A site built from β-strands and loops poses two chemical problems at once. Its nonpolar side chains need a close-fitting cover, while its exposed backbone groups need new hydrogen-bond partners if they are to give up water. Here the site belongs to a bacterial (2Fe-2S) ferredoxin domain-containing protein, and the binder is a 73-residue miniprotein. Both the complexes and the binding outcomes that follow come from computation, not measurement.

Target sequence: MGLGQARRHVLLCTHGDCAPREDAEAAWKQLKRRLRELGLAESGGVLRTRVDCLRICREGPVMVVYPDGVWYRNASGDNLERIIQEHLIGGRAVDELRFAEHPLPPGDG

Starting binder sequence: GHWRYENPFYSDAELKAMAERAKRSPAAVQILFVRTADGNFLDVFRDRNRLFIVERDEGGNILEVHLQVRVPN

The two are predicted to dock like this:
């Protein structure tokens, strides 16, 4: 899964600035568990990092996905599962949850 | 055109040197500099079509580098 495509790197804010810390912690545990269950923790390549603050206050938890540069609000529970299935597996951003997008410029551009 | 992202293969030493050089590039753009839950830092910056995600210790030393590149299909 994901061979021949770039590995994605997910940053999840687990600090309590934009969501209760308990909810952010649950989202992190869910992310780790689901990536492992789906075979994305090793080959296929979704890296994940817990960060203290992403410096953007939104309805949390806040998650950013690189290299796409897509920022998500409410990245917990069913929303997080949608992000995993549609974006991390399916390659398509979840528009309803996206609040910003900053993709890389093209190579020769 | 259609574009894709790649993780080109380089050794750890090569990636670190590339990250150091790219960080000094006039084209470099700082995206994020944030503390990780482990007490290290994540330094995310780009140099043109190359995204560097660099983990650093408190002294600024590079612990790990991930490189992602946007290329034509």

In the starting model, the binder's second strand runs alongside target residues Thr49 to Asp52. Its other strands reach the target's His9, Tyr66 and Pro67, and a loop near the C-terminus that includes Leu104. Each design carries one mutation and is compared with the reference, the best design up to that point, which is initially the starting binder.

## Design 1: position 37

Mutating alanine 37 to glycine makes computed binding go up. In the binder loop just after the second strand, Ala37 rests against the target's Arg50 and forms a backbone-to-backbone hydrogen bond with it. Glycine gives up the packing but keeps the bond. The lost contact does not explain a gain, though glycine's wider range of backbone angles may let the loop pair with less strain. This design becomes the reference, and Gly37 is carried forward.

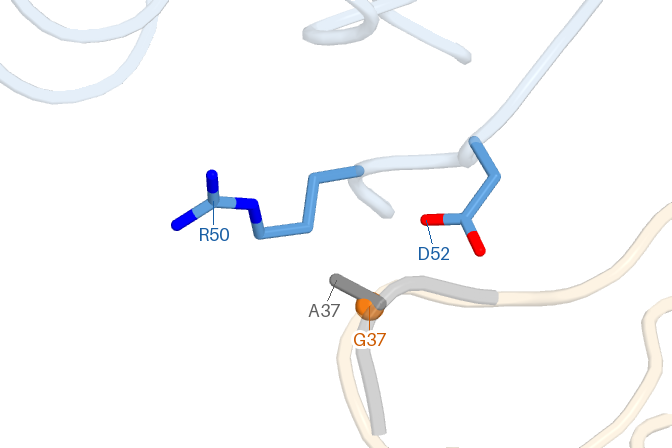
Alanine 37 to glycine near target Arg50 and Asp52, with the old side chain in gray, the new residue in orange and the target's residues in blue. Only one of the repeated predictions is pictured each time, with dashes for its possible hydrogen bonds; the text goes by what most predictions agree on, which may be fewer bonds.

## Design 2: position 51

Leucine 51 to serine brings a large predicted loss. From the binder's fourth strand, Leu51 touches the target's Tyr66, Pro67 and Leu104, whereas serine reaches only Leu104. Binder residues Asn49 and Arg70 also lose contacts with the target's C-terminal loop, and new ones near the target's N-terminus do not compensate. A small hydroxyl side chain is probably a poor cover for the tyrosine and proline rings. Leucine stays.

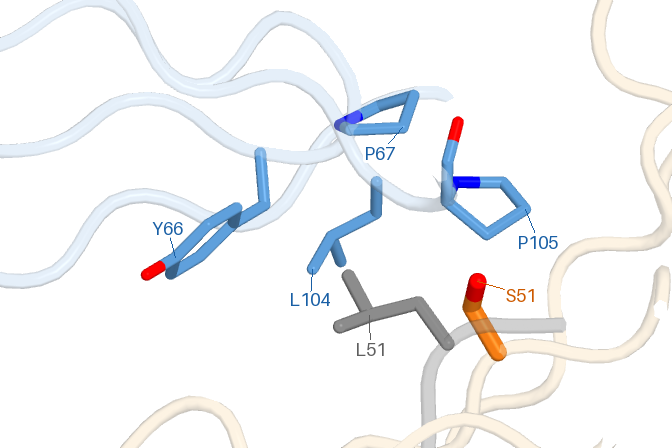
Leucine 51 to serine, shown with target Tyr66, Pro67, Leu104 and Pro105.

## Design 3: position 53

With isoleucine 53 changed to serine, computed binding drops sharply. Ile53 lies on the same face of the fourth strand as Leu51 and fits against the target's His9 and Tyr66. Serine only grazes the histidine and leaves the tyrosine altogether, while the binder's Arg70 loses its backbone hydrogen bond to target Gly107. Shortening the side chain likely leaves a gap beside the two rings, and the reference is unchanged.

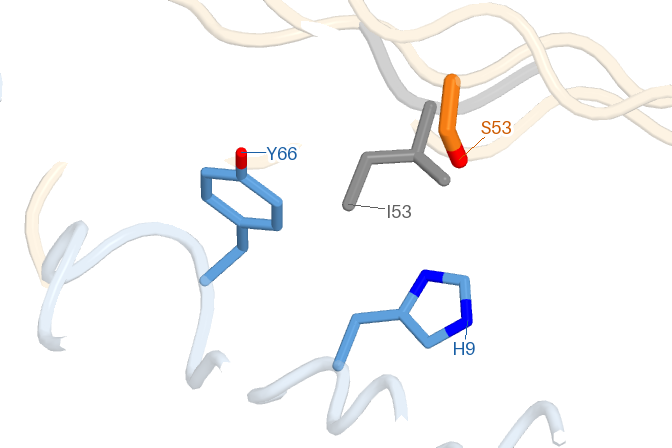
Isoleucine 53 to serine beside target His9 and Tyr66.

## Design 4: position 70

Replacing arginine 70 with phenylalanine is predicted to be strongly deleterious. In the reference, this fifth-strand arginine lies along the target's Leu104 and Pro106, hydrogen bonds to the backbone of Leu104, and pairs its own backbone with Gly107. The mutant cannot be placed reliably on the target, so its contacts are unknown. A rigid ring with no hydrogen-bond donor may be unable to follow the loop as arginine does.

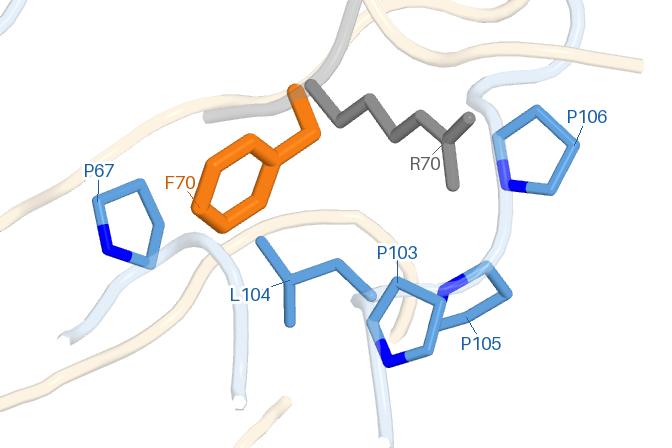
Arginine 70 to phenylalanine, overlaid on the reference pose, with target Pro67 and Pro103 to Pro106.

## Design 5: position 49

Asparagine 49 to phenylalanine gives a large predicted loss. Asn49 occupies the binder loop between the third and fourth strands, where it touches the target's Gly107. The mutant has no dependable modeled complex, and one modest contact hardly explains so large an effect. Asparagine often suits tight turns, so the ring may disturb the binder's own loop or crowd the target's. The reference keeps asparagine.

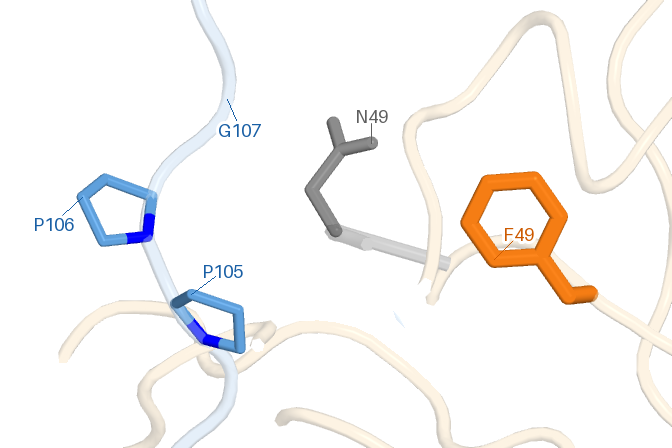
Asparagine 49 to phenylalanine, superimposed on the reference pose, near target Pro105, Pro106 and Gly107.

## Design 6: position 70

Computed binding goes down when arginine 70 is mutated to valine. The short side chain merely brushes the target's Pro105 and Pro106, and both hydrogen bonds to that loop disappear. The binder's Tyr5 also leaves target Leu104, although its His66 gains contacts with target Gly4 and Ala6. Neither valine nor phenylalanine has a side-chain donor, which suggests that arginine's polar tip and flexible reach matter in this pose. Arg70 is retained.

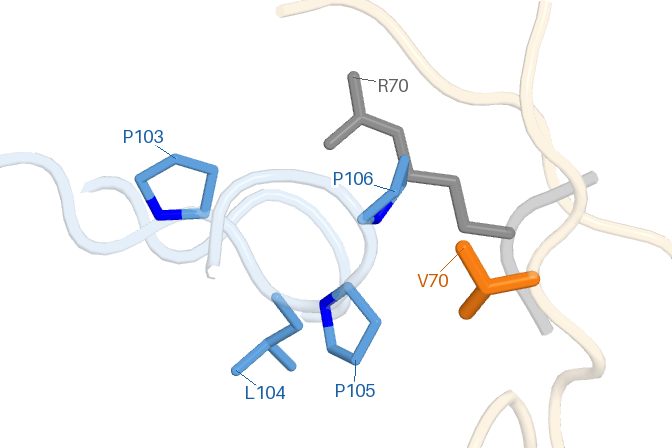
Arginine 70 to valine, alongside the target segment from Pro103 to Pro106.

## Design 7: position 53

Isoleucine 53 to leucine is predicted to be deleterious. Leucine still meets the target's His9 and Tyr66, but the binder's Leu42 loses its contact with target Thr49. Since the two side chains are isomers, the difference probably lies in shape. Isoleucine branches at the β-carbon, which favors a strand conformation and may position the surrounding sheet better. The reference stands.

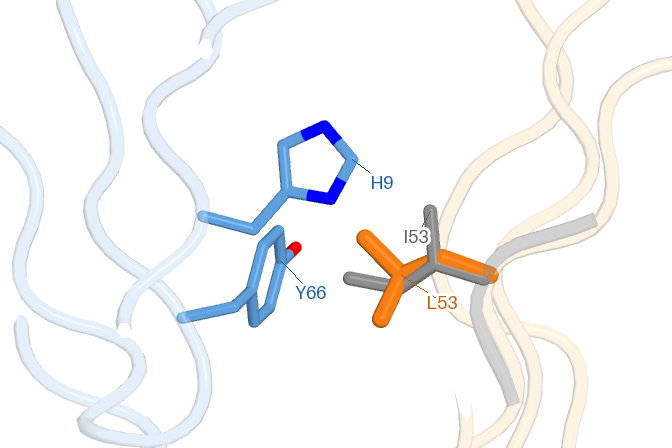
Isoleucine 53 to leucine, with target His9 and Tyr66.

## Design 8: position 68

Changing glutamine 68 to glutamate sends computed binding far down. On the binder's fifth strand, Gln68 hydrogen bonds to the backbone of target Arg7 and touches Pro67. With glutamate, the model settles on no trustworthy arrangement. The side chain is almost the same size, but its carboxylate cannot donate a hydrogen bond and is costly to remove from water. If glutamine serves as a donor to the Arg7 carbonyl, that would explain why it remains preferred.

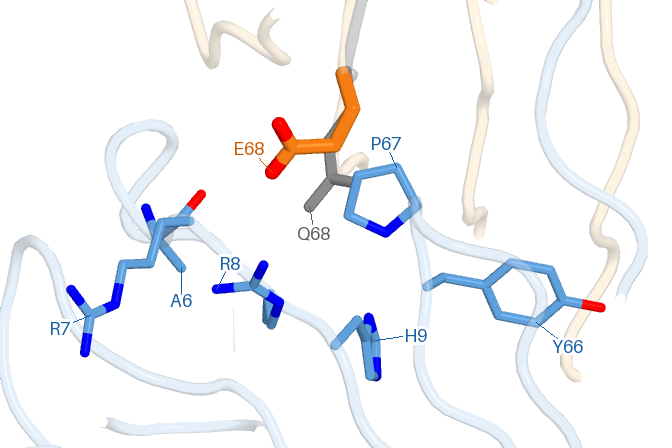
Glutamine 68 to glutamate, shown with target Ala6 to His9, Tyr66 and Pro67.

## Design 9: position 68

Glutamine 68 to tryptophan yields a predicted gain. Tryptophan preserves both the hydrogen bond to the target's Arg7 backbone and the contact with Pro67, and it adds packing against His9. Its indole has an NH donor, as glutamine does and glutamate does not, and the broad ring plausibly supplies the extra benefit.

The binder also shifts on the target. Its Trp3 now meets target Pro67, its Tyr5 moves from Pro67 and Leu104 to Arg7, and its Arg46 leaves Leu104. This design, carrying Gly37 and Trp68, becomes the reference.

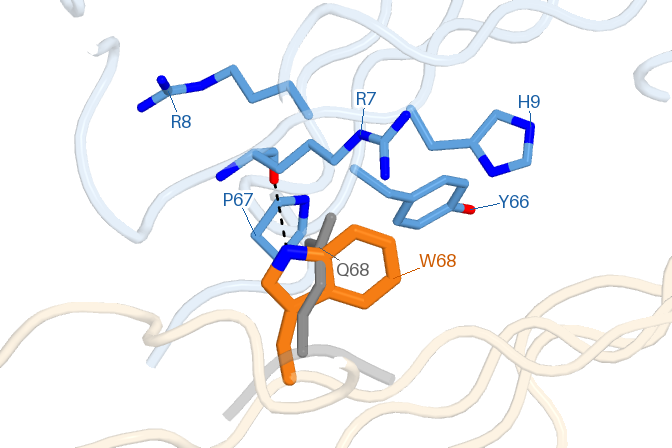
Glutamine 68 to tryptophan among target Arg7, Arg8, His9, Tyr66 and Pro67.

## Design 10: position 9

Mutating phenylalanine 9 to leucine is predicted to be neutral. Neither side chain makes a persistent contact with the target from this binder loop, so there is apparently little at stake in exchanging one nonpolar group for another. Phe9 is kept.

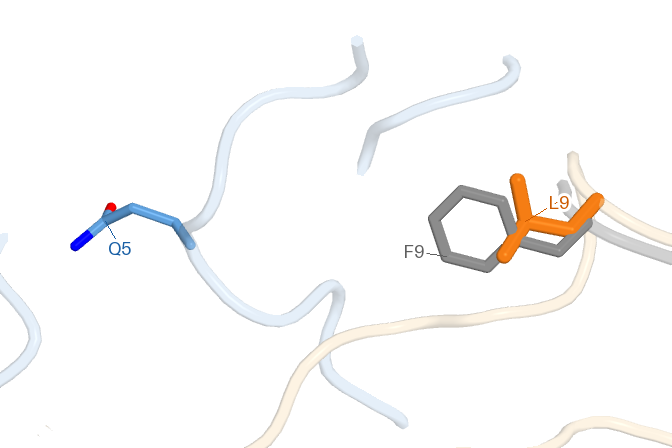
Phenylalanine 9 to leucine, drawn with target Gln5.

## Design 11: position 51

Leucine 51 to aspartate causes a steep fall in computed binding. In the present reference, leucine covers the target's Tyr66 and Pro67, but aspartate retains only a glancing contact with the proline. The pose moves, with the binder's Trp3 leaving target Pro67 and its Tyr5 returning there from Arg7. Serine and aspartate both lose Tyr66, supporting the inference that this position needs nonpolar bulk. The mutation is not adopted.

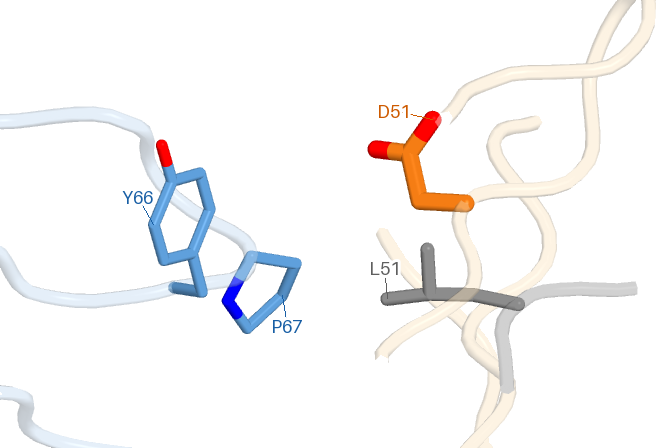
Leucine 51 to aspartate next to target Tyr66 and Pro67.

## Design 12: position 35

A predicted loss follows the mutation of arginine 35 to aspartate. From the binder's second strand, Arg35 lies against the target's Asp52 and shares a backbone hydrogen bond with it. Aspartate keeps that bond but brings two negative charges close together. Their repulsion may loosen the neighboring strand pairing, since the binder's Thr36 loses target Thr49 and its Gly37 loses the bond to Arg50. Arginine remains.

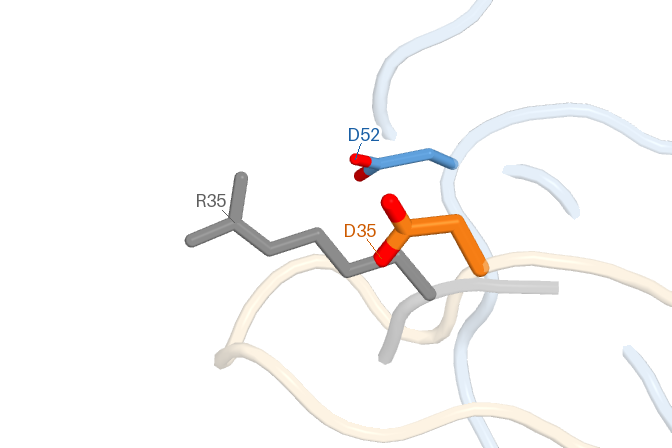
Arginine 35 to aspartate opposite target Asp52.

## Design 13: position 35

Arginine 35 to lysine leaves computed binding about the same. Lysine reproduces both the backbone bond and the packing with target Asp52. Taken with the aspartate result, this suggests that a long, positive side chain suits the position and that the guanidinium group itself is dispensable. With no gain, the reference keeps Arg35.

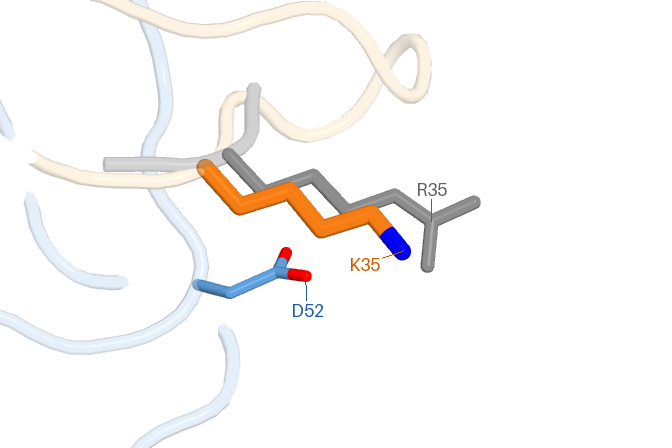
Arginine 35 to lysine opposite target Asp52.

## Design 14: position 64

Replacing glutamate 64 with alanine has essentially no predicted effect. Although it belongs to the binder's fifth strand, like Trp68, this position makes no lasting contact with the target in either form. Its charge seems to matter little to the interface, and Glu64 stays.

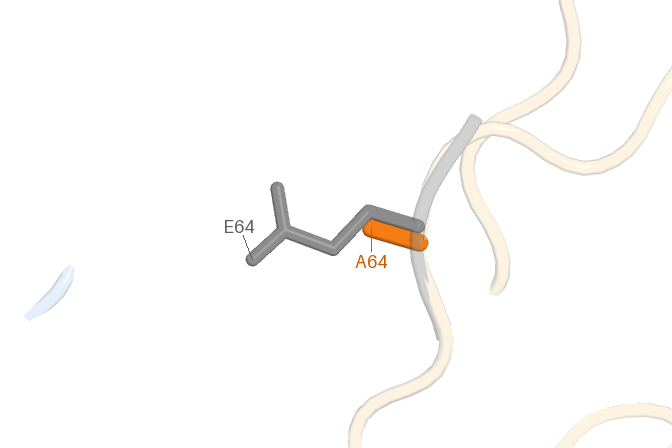
Glutamate 64 to alanine, with no target residue near enough to be drawn.

## Design 15: position 53

Computed binding declines with isoleucine 53 mutated to glutamine. The amide forms a hydrogen bond to the target's His9 and still packs against it, but the Tyr66 contact is gone. As in the leucine mutant, the binder's Leu42 also parts from target Thr49. The new bond evidently does not repay the lost packing. Serine, leucine and glutamine all lack isoleucine's nonpolar, β-branched shape, which may be why it remains the preferred residue.

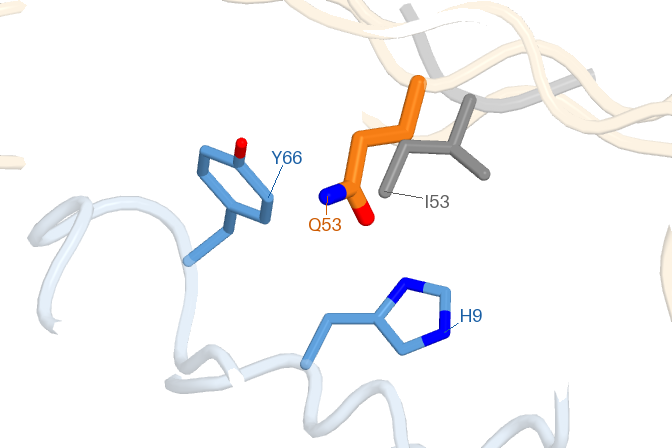
Isoleucine 53 to glutamine, shown with target His9 and Tyr66.

## Design 16: position 44

Valine 44 to isoleucine is predicted to be neutral. Both residues pack against the target's Tyr66 from the binder's third strand. The added carbon preserves β-branching and appears to be accommodated without finding a new partner, so the reference retains valine.

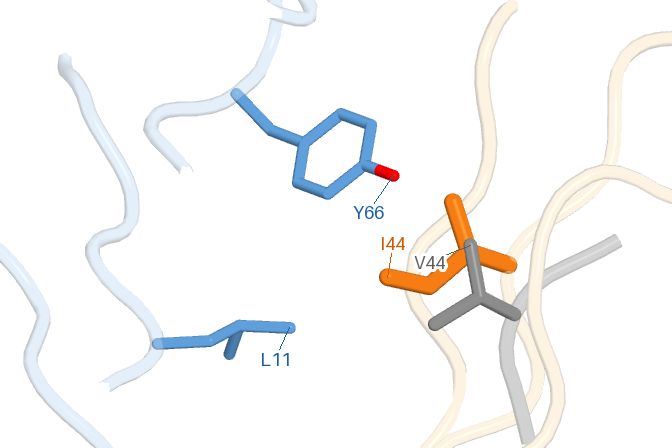
Valine 44 to isoleucine near target Leu11 and Tyr66.

## The resulting binder

The best design overall is design 9, which combines alanine 37 to glycine with glutamine 68 to tryptophan. Its computed binding is far above that of the starting binder, and its interface is modeled with confidence.

Final binder sequence: GHWRYENPFYSDAELKAMAERAKRSPAAVQILFVRTGDGNFLDVFRDRNRLFIVERDEGGNILEVHLWVRVPN

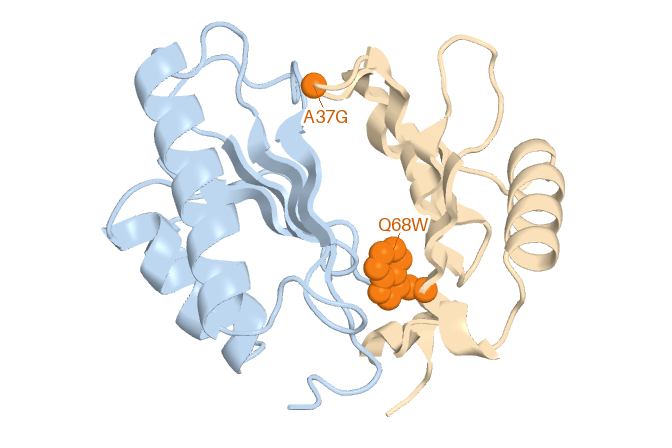
The whole final complex, with the target in pale blue, the binder in pale orange and the side chains that differ from the start as orange spheres.

The predictions favor a close nonpolar cover over the target's His9, Tyr66 and Pro67. On the binder, that means leucine at 51, isoleucine at 53, and valine or isoleucine at 44. Position 68 does best with tryptophan, which joins this cover while hydrogen bonding to the target's Arg7 backbone. Along the paired strand, the models favor arginine or lysine at binder position 35, facing target Asp52, and glycine at 37, bonded to target Arg50. Binder residues Trp3, Ile31, Leu32, Val34 and Leu42 add further packing, though no mutation tests them.

The predictions argue against small or polar side chains at binder positions 51 and 53, and against negative charge at 35, 51 or 68. They also disfavor phenylalanine at 49 and phenylalanine or valine at 70, although these results precede the shift in pose and neither position is among the final contacts. Positions 9 and 64 tolerate the mutations tried but offer no predicted gain.